Substitutions in an antibody Fv against an AlpA family phage regulatory protein

The target was an AlpA family phage regulatory protein, with this sequence: MSTTFISPTPEQRLQVLRNYGEQGDRLVRERERQRITSISRSTAWKLEQVGKFPQRKSIGLKSCGWLLSDLLCWINER

The starting antibody Fv, numbered sequentially along each chain, was this: VH: QVQLVQSGAEVKKPGASVKVSCKASGYTFTKYITNWVRQAPGQGLEWMGEIPPDDGEAYYDEKFQGRVTMTRDTSISTAYMELSRLRSDDTAVYYCARMNPASGFAFDYWGQGTTVTVSS VL: DIQMTQSPSFLSASVGDRVTITCRASQSISSRLAWYQQKPEKAPKRLIYKASTLDSGVPSRFSGSGSGTEFTLTISSLQPEDFATYYCQQGYSDTLTFGQGTKLEIK

Predicted structure:
């Protein structure tokens, strides 16, 4: 796994979505994120704090998510 | 060559506990979530829960909450499911299965099943 | 929880027949549906994932279609080894659920 997660380029995002048979990008919530990445909430949080996991994005006051293409790029590099 | 090998059949009395093991081989255990599914005689499949391999923070179906504990030992690539306060209607075949994240969270490989019989 | 309802529950057919099994979800599951085949005293085997993607090594006579709440599994020409029980499974919600099964028997 790389020491830092670098935001993918638009082309990298399109490629990884195609490779996984995904029709488009979307925001992914915690349970699905755990299933995609196979790492727990605690592990993902720790990695995010040190720049080794995609940053979560706020969807509202009480919810957050990750871009699917970020998660797929992350699992490809690990 | 992916394989999930489960522990042998168990006969238990009501009120006891059972712990079933599932040893994985042929893949990187820490990259996949292990799931547990049971099947009562003549009945369909019933999902019980899932356990991520990294820290063992399991998630259970509500109907088993409080009776089931799922754990793993990553050093031997083995997942465990323990069901307590057994009742006769817990008689079933218990399967472990590997969740594949690329597949809409379907289960691509299954253990051979462990028959648990709960009788007086 | 998302309820998955299969129909028919039981189907009798002959070798060479085309059969269709349906699966209905109580709410939209997008395309996160899998189909499994189970033979007596064996673990389930995945046939199809993401509604329509055929698993590696599964014969092309199997196909799946649908999205949202309505899904079908089709076997275009039954073979002797296809007589089994078939289950659908949704991968959308926090609690994963299976259909009740469709037993396909030889006529």
């Amino acid at each position: 796994m790389s020491t830092t997660f670098i935001s993918p380029t638009p082309e990298q995002r399109l490629q990884v979505l195609r490779n996984y048979g995904e029709q488009g990008d979307r925001l992914v919530r915690e349970r699905e994120r755990q299933r995609i990445t196979s790492i727990s909430r605690s592990t993902a949080w720790k990695l995010e704090q040190v720049g080794k996991f995609p940053q979560r994005k706020s969807i509202g006051l009480k919810s957050c998510g990750w871009l699917l293409s970020d998660l797929l790029c992350w699992i490809n590099e690990r | 060559q992916v394989q999930l090998v489960q522990s042998g059949a168990e006969v238990k009395k009501p009120g006891a506990s059972v712990k079933v093991s599932c040893k994985a081989s042929g893949y990187t255990f820490t990259k996949y979530i292990t799931n547990w599914v049971r099947q009562a005689p003549g009945q369909g499949l019933e999902w019980m829960g899932e356990i991520p391999p990294d820290d063992g923070e399991a998630y259970y179906d509500e109907k088993f909450q409080g009776r089931v504990t799922m754990t793993r030992d990553t050093s031997i690539s083995t997942a465990y499911m323990e069901l307590s306060r057994l009742r006769s209607d817990d008689t079933a075949v218990y399967y472990c299965a590997r969740m594949n994240p690329a597949s809409g969270f379907a289960f691509d490989y299954w253990g051979q099943g462990t028959t648990v019989t709960v009788s007086s | 929880d998302i309820q998955m309802t299969q129909s028919p529950s039981f189907l009798s057919a002959s070798v060479g027949d085309r059969v269709t099994i349906t699966c209905r979800a109580s709410q939209s599951i997008s395309s996160r549906l899998a189909w499994y085949q189970q033979k007596p005293e064996k673990a389930p085997k995945r046939l199809i994932y993401k509604a329509s993607t055929l698993d590696s090594g599964v014969p092309s006579r199997f196909s799946g279609s649908g999205s949202g709440t309505e899904f079908t599994l089709t076997i275009s020409s039954l073979q002797p080894e296809d007589f089994a029980t078939y289950y659908c499974q949704q991968g959308y919600s926090d609690t994963l659920t299976f259909g009740q099964g469709t037993k396909l028997e030889i006529k």

All structures and outcomes were computed rather than measured, with each effect judged by comparing predicted interfaces.

The first step was light-chain p.Leu96Tyr, and predicted binding was weaker. Leucine, in CDR-L3, had rested against target Arg35. Tyrosine kept that contact and added a hydrogen bond, but heavy-chain Glu50 lost its close packing with the same arginine. The larger ring may have disturbed the fit around Arg35. The starting sequence remained the working design.

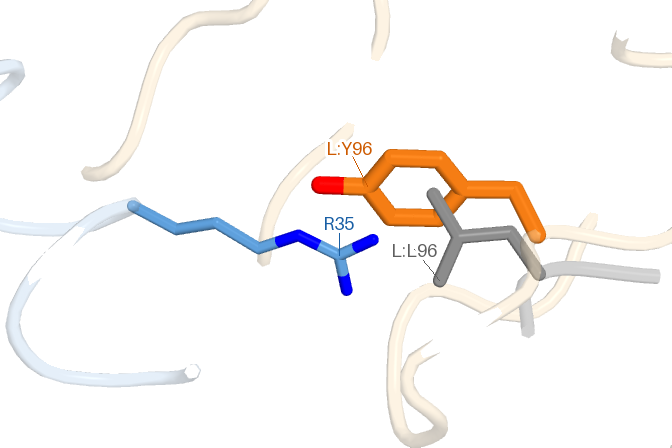
Light-chain p.Leu96Tyr is shown beside target Arg35, with the old side chain gray, the new one orange and the target blue. Throughout, dashed lines are the polar contacts of just the one model drawn; some don't hold up in repeat predictions, and the text doesn't count them.

With heavy-chain p.Asp54Glu, predicted affinity fell. The CDR-H2 aspartate had touched target Ile39 and Ser40 and made hydrogen bonds to Thr43 and to the side chain and backbone of Ser40. Glutamate lay against Ile39 and Thr43 but made none of those bonds. The charge was the same, so the extra methylene probably carried the carboxylate past its partners. Aspartate stayed.

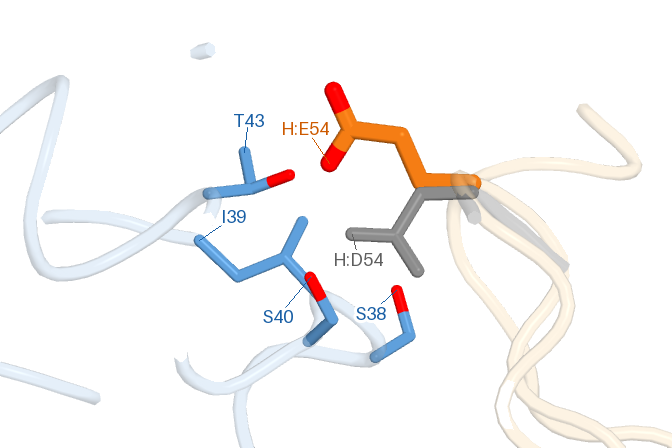
Heavy-chain p.Asp54Glu is shown with target Ser38, Ile39, Ser40 and Thr43.

The next step combined heavy-chain p.Tyr32Thr with light-chain p.Lys50Leu and p.Leu96Glu, and predicted binding was much weaker. Beforehand, the CDR-H1 tyrosine had grazed target Ser38, the CDR-L2 lysine had bonded to the backbone of target Tyr20, and the leucine had met target Arg35. The variant could not be placed reliably on the target, so its contacts were unknown. A leucine side chain cannot donate lysine's hydrogen bond, but no single substitution could be blamed, and all were dropped.

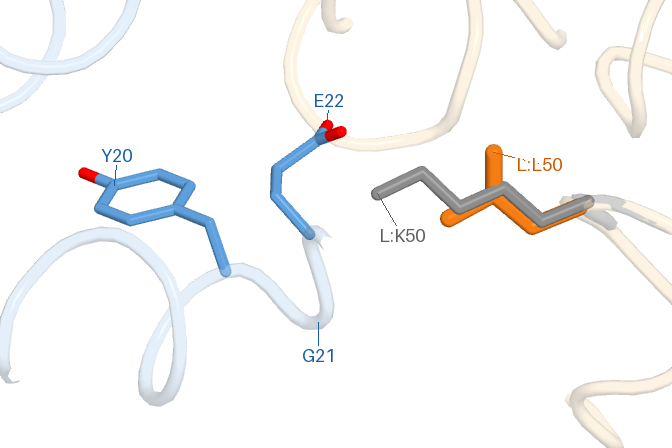
Light-chain p.Lys50Leu is overlaid on the earlier design's pose, near target Tyr20, Gly21 and Glu22.

Light-chain p.Leu96Val, made alone, sent predicted affinity down sharply. Leucine's contact with target Arg35 gave way to a complex too uncertain to interpret. Valine is also hydrophobic, but it is shorter and branches nearer the backbone. Taken with the tyrosine result, this suggested that the position depended on leucine's particular size and shape, and leucine was retained.

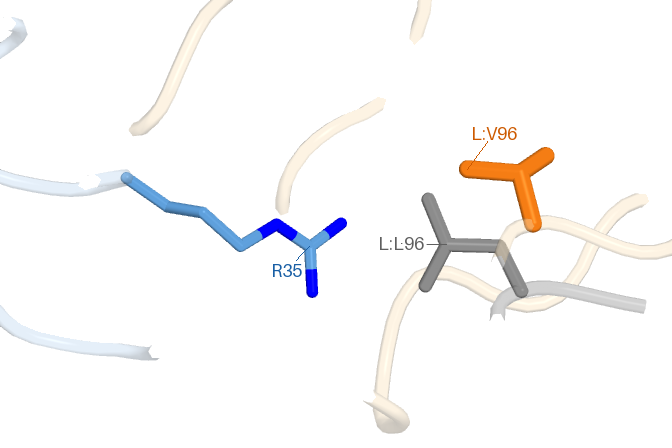
Light-chain p.Leu96Val appears next to target Arg35.

Then came heavy-chain p.Pro52Tyr, p.Met99Phe and p.Asn100Ile together, and predicted binding was much stronger. In CDR-H2, proline had only brushed target Gln34 and Ser38, whereas tyrosine spread across Gln34, Ser38, Ile39 and Ser40. In CDR-H3, phenylalanine took over methionine's contact with target Arg35, and isoleucine just reached that arginine, where asparagine had had no consistent partner.

Nearby, heavy-chain Glu57 gained a hydrogen bond to the backbone of target Arg41, and heavy-chain Tyr59 gained one to target Gln34, although heavy-chain Lys31 lost its backbone bond to target Ser38. The new tyrosine plausibly filled unused space, and aromatic rings often suit arginine, but this step could not divide the credit. All three substitutions entered the working design.

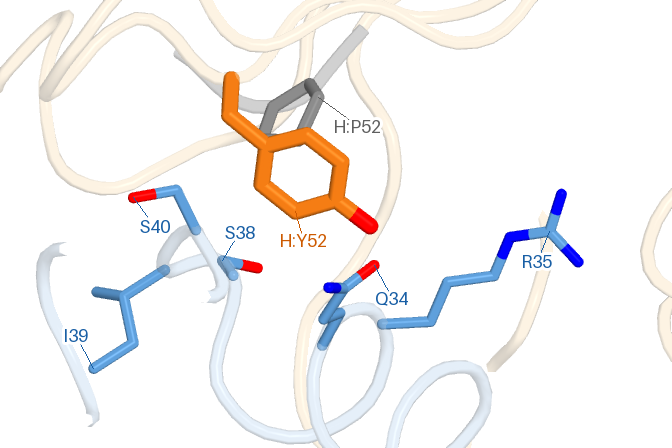
Heavy-chain p.Pro52Tyr is drawn with target Gln34, Arg35, Ser38, Ile39 and Ser40.

After light-chain p.Asp94Glu, predicted affinity was essentially unchanged. The CDR-L3 aspartate had leaned on target Arg31 and formed a salt bridge with it, while its backbone bonded to target Arg35. Glutamate kept the packing and the backbone bond without the salt bridge, which suggested that the bridge contributed little. The substitution was not adopted.

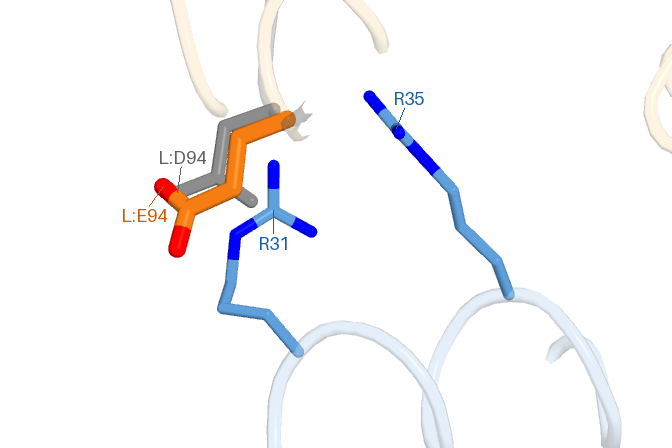
Light-chain p.Asp94Glu is shown with target Arg31 and Arg35.

Heavy-chain p.Tyr52Arg and p.Tyr59Asn, joined by light-chain p.Arg32Leu, made predicted binding far weaker. Heavy-chain Tyr52 had covered the target patch around Ser38, and heavy-chain Tyr59 had engaged target Arg31 and Gln34. Light-chain Arg32, in CDR-L1, had paired with target Glu32 despite sitting near the like charge of target Arg26. No dependable arrangement emerged for the variant. Removing aromatic surfaces along with a salt bridge may have been too costly, though their shares were unknown. The working design stood.

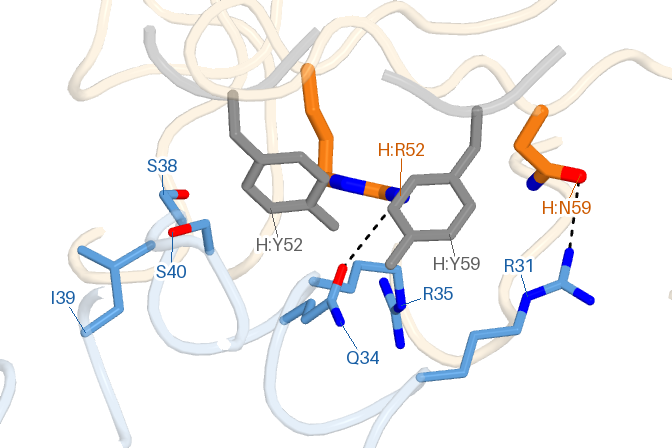
Heavy-chain p.Tyr52Arg and p.Tyr59Asn appear with target Arg31, Gln34, Arg35 and Ser38 through Ser40.

The following step was heavy-chain p.Glu50Asp, and predicted affinity fell steeply. The CDR-H2 glutamate had formed salt bridges with target Arg31 and Arg35, and aspartate formed them too. Elsewhere, the backbone hydrogen bond between heavy-chain Ala102 and target Ile36 disappeared, while other contacts appeared, including a bond from heavy-chain Asp55 to target Ser42. The contacts did not readily explain so large a loss. Perhaps the shorter acid reached the arginines only by shifting the interface. Glutamate was kept.

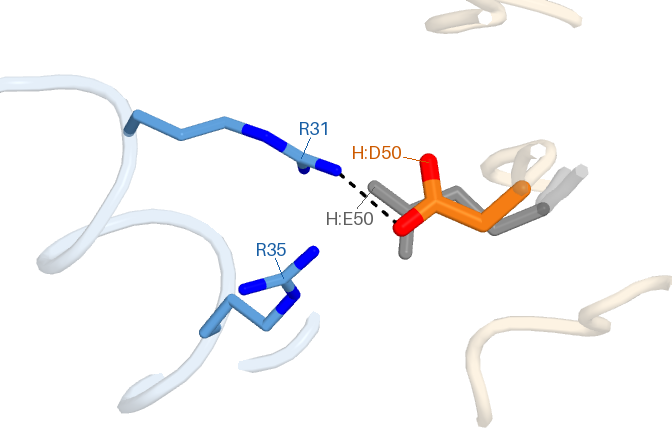
Heavy-chain p.Glu50Asp is drawn beside target Arg31 and Arg35.

Heavy-chain p.Tyr59Glu left predicted binding about where it had been. This CDR-H2 position still touched target Arg31 but gave up its packing and hydrogen bond with target Gln34. Meanwhile, heavy-chain Asp54 settled against target Ile39, and heavy-chain Phe105 and light-chain Arg32 against target Glu32. Those gains may have compensated, or the Gln34 contacts may have mattered little. Tyrosine remained.

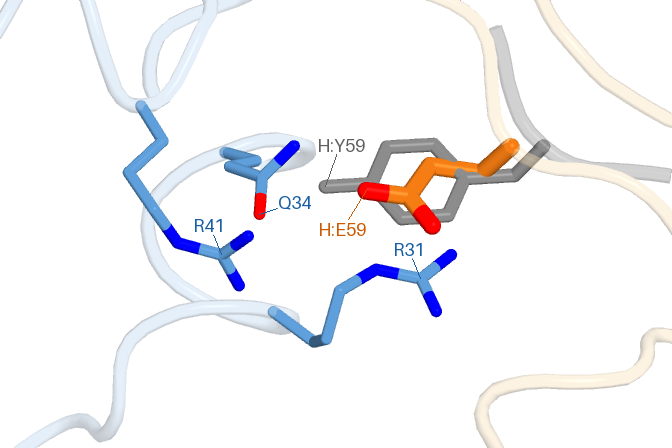
Heavy-chain p.Tyr59Glu is shown with target Arg31, Gln34 and Arg41.

With heavy-chain p.Ala102Gly, predicted affinity rose. Alanine, in CDR-H3, had touched target Tyr20 and made a backbone-to-backbone hydrogen bond with target Ile36. Glycine preserved the bond and lost the Tyr20 contact, but neighbouring heavy-chain Ser103 now bonded to the Tyr20 backbone. Heavy-chain Glu57 also gained a bond to target Gln34, and heavy-chain Phe105 met target Glu32. Losing the methyl group, or gaining glycine's backbone freedom, may have let the loop seat better. The substitution was carried forward.

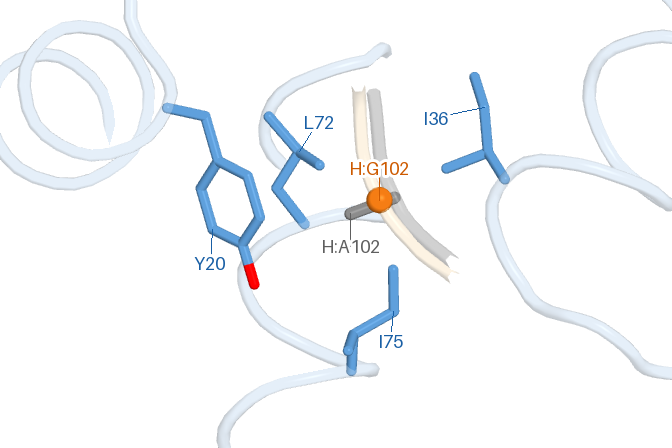
Heavy-chain p.Ala102Gly appears among target Tyr20, Ile36, Leu72 and Ile75.

Light-chain p.Ser93Val weakened predicted binding. The CDR-L3 serine had offered a backbone hydrogen bond to target Arg35, whereas valine made only glancing contact. Packing was also lost between light-chain Asp94 and target Arg31, and between heavy-chain Phe105 and target Glu32. A side chain can influence where its backbone lies, and branched valine probably nudged this loop out of position. Serine stayed.

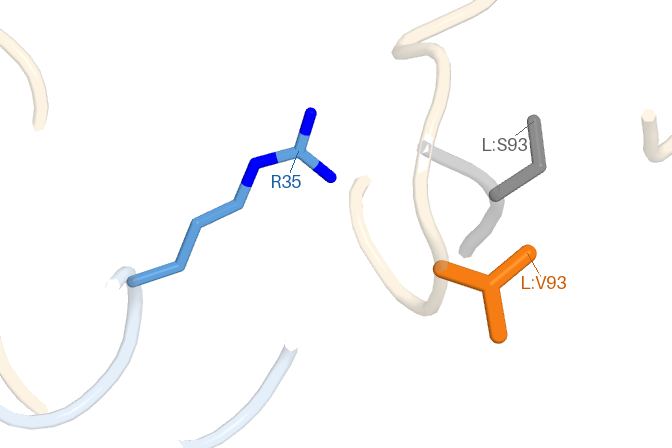
Light-chain p.Ser93Val is drawn next to target Arg35.

Heavy-chain p.Tyr52Pro restored the starting residue, and predicted binding became much weaker. Of the tyrosine's target partners, Gln34, Ser38, Ile39 and Ser40, proline held only Gln34. Heavy-chain Glu57 also lost contacts with target Gln34 and Ser40, and heavy-chain Ile33 traded target Arg35 for Gln34. Because this reversal was made alone, it showed that the tyrosine mattered greatly to the modelled interface, probably through its broad contact surface. It remained in the working design.

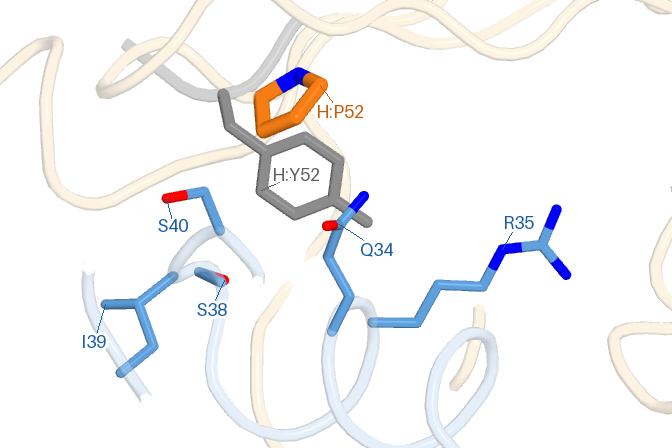
Heavy-chain p.Tyr52Pro is shown with target Gln34, Arg35, Ser38, Ile39 and Ser40.

Under light-chain p.Asp94Tyr, predicted affinity held roughly steady. Tyrosine could not reproduce aspartate's salt bridge to target Arg31, yet it still lay against that residue and kept the backbone bond to target Arg35. Negative charge again seemed dispensable here. The substitution was set aside.

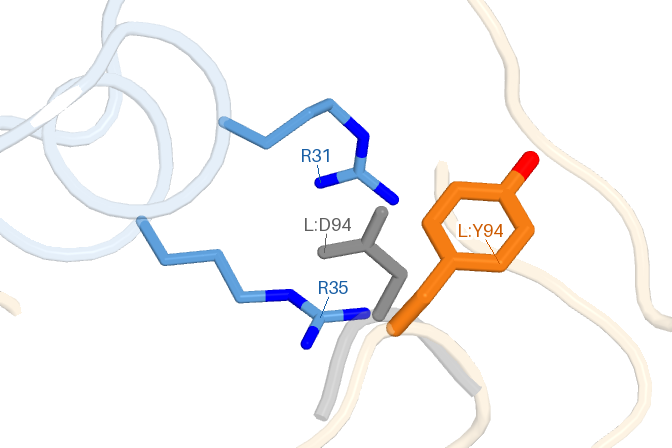
Light-chain p.Asp94Tyr appears beside target Arg31 and Arg35.

Light-chain p.Asp94Glu then returned, now alongside heavy-chain Gly102, and predicted binding hardly moved. This time glutamate kept everything aspartate had done, including the salt bridge to target Arg31 and the backbone bond to target Arg35. Similar outcomes with and without the bridge supported the inference that it added little. Aspartate was left in place.

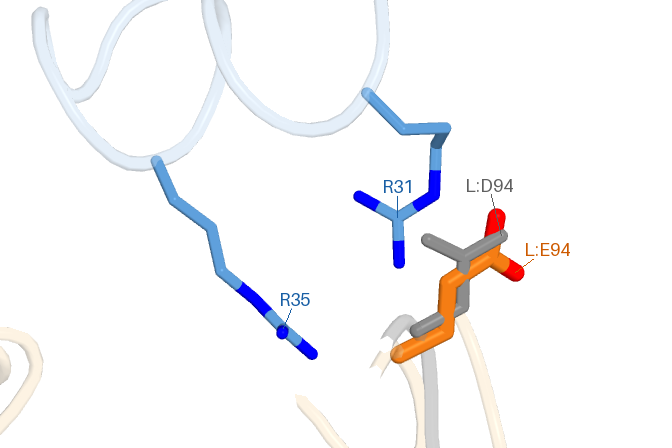
Light-chain p.Asp94Glu is drawn with target Arg31 and Arg35.

When heavy-chain p.Tyr52Leu and p.Ser103Tyr were combined with light-chain p.Asp94Asn, predicted affinity fell. Leucine reached target Gln34, Ile39 and Ser40 but missed Ser38. The new CDR-H3 tyrosine still touched target Tyr20 but lacked serine's hydrogen bond to its backbone, and light-chain Lys50 lost its bond there too. Asparagine kept the backbone bond to target Arg35 while letting go of target Arg31. The losses at Tyr20 and the smaller residue at heavy-chain position 52 were both plausible causes. None of these substitutions was kept.

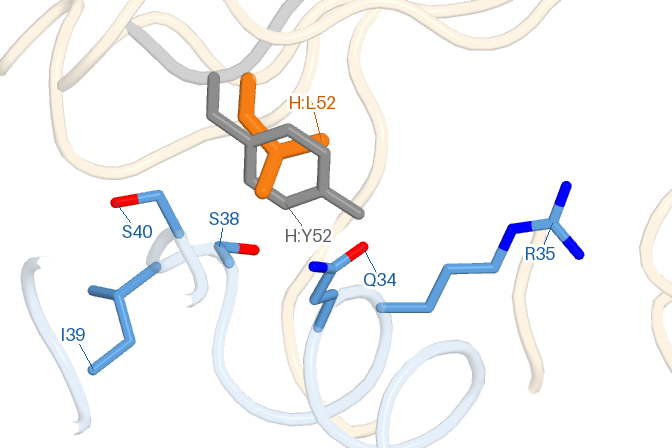
Heavy-chain p.Tyr52Leu is shown against target Gln34, Arg35, Ser38, Ile39 and Ser40.

Another step brought heavy-chain p.Ile33Val and p.Tyr52Leu together with light-chain p.Asp94Tyr, and predicted binding was weaker. Valine, in CDR-H1, preserved isoleucine's contacts with target Arg35 and Ser38. Leucine this time missed target Ile39, and the light-chain tyrosine lacked the salt bridge to target Arg31. Heavy-chain Thr30 and Lys31 gained backbone bonds to target Ser38, but heavy-chain Glu57 lost its bonds to target Gln34 and Arg41, and heavy-chain Gly102 its bond to target Ile36. Since the light-chain substitution had been neutral alone, suspicion fell on the heavy-chain pair. The working design was unchanged.

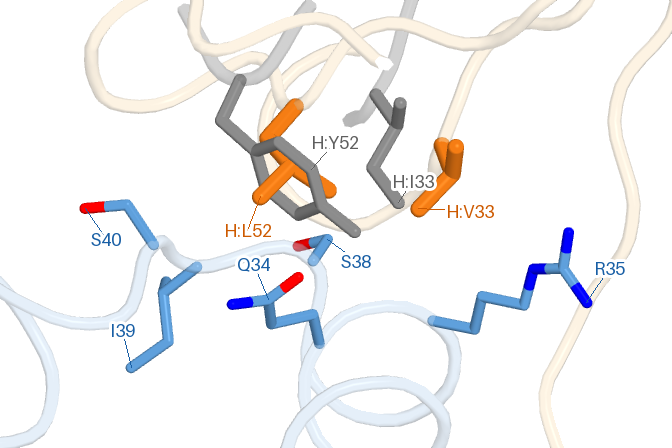
Heavy-chain p.Tyr52Leu and p.Ile33Val appear with target Gln34, Arg35 and Ser38 through Ser40.

Heavy-chain p.Tyr59Gln made no appreciable difference to predicted affinity. Like glutamate earlier, glutamine stayed against target Arg31 and lost tyrosine's contacts with target Gln34. Neither the ring nor its hydrogen bond therefore appeared essential. The substitution was not taken up.

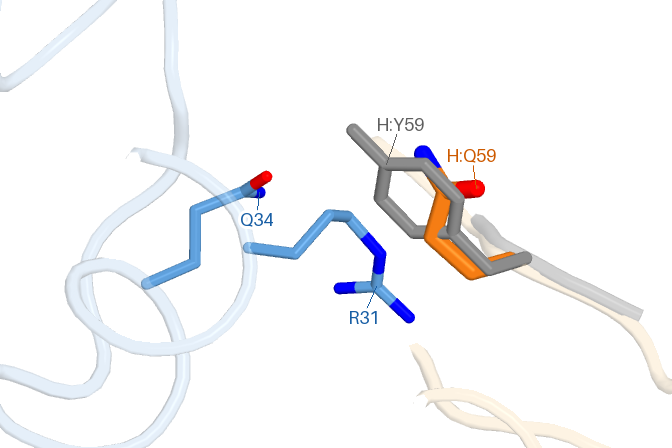
Heavy-chain p.Tyr59Gln is drawn beside target Arg31 and Gln34.

The best design overall carried heavy-chain p.Pro52Tyr, p.Met99Phe, p.Asn100Ile and p.Ala102Gly, with the light chain unchanged, and its predicted binding was much stronger than at the start. Its sequence was this: VH: QVQLVQSGAEVKKPGASVKVSCKASGYTFTKYITNWVRQAPGQGLEWMGEIYPDDGEAYYDEKFQGRVTMTRDTSISTAYMELSRLRSDDTAVYYCARFIPGSGFAFDYWGQGTTVTVSS VL: DIQMTQSPSFLSASVGDRVTITCRASQSISSRLAWYQQKPEKAPKRLIYKASTLDSGVPSRFSGSGSGTEFTLTISSLQPEDFATYYCQQGYSDTLTFGQGTKLEIK

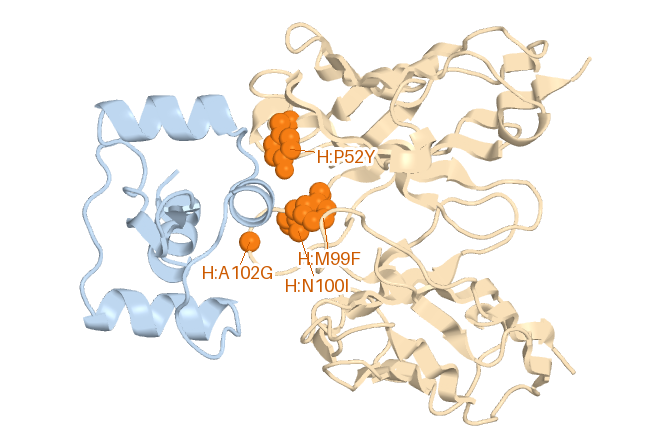
The whole final complex is shown with the target pale blue, the binder pale orange and the side chains that differ from the start as orange spheres.

In this confidently modelled interface, the predictions favored a close fit around target Arg35. Heavy-chain Glu50 supplied an acid that paired with both Arg35 and target Arg31, while heavy-chain Ile33, Phe99 and Phe105 and light-chain Leu96 provided hydrophobic and aromatic surroundings, though only the leucine among these was tested alone. The backbones of light-chain Ser93 and Asp94 added hydrogen bonds.

Around target Gln34 and Ser38 through Thr43, the predictions favored a broad tyrosine ring at heavy-chain position 52 and a short, hydrogen-bonding aspartate at position 54. Near target Tyr20 and Ile36, they favored glycine at heavy-chain position 102, with heavy-chain Ser103 and light-chain Lys50 bonding to the Tyr20 backbone. Heavy-chain position 59 and light-chain position 94 tolerated every replacement tried singly.

The predictions argued against proline at heavy-chain position 52, valine at light-chain position 93, and either tyrosine or valine at light-chain position 96. They also argued against treating the two acids as interchangeable at heavy-chain positions 50 and 54, where the same charge on a side chain of different length gave weaker predicted binding.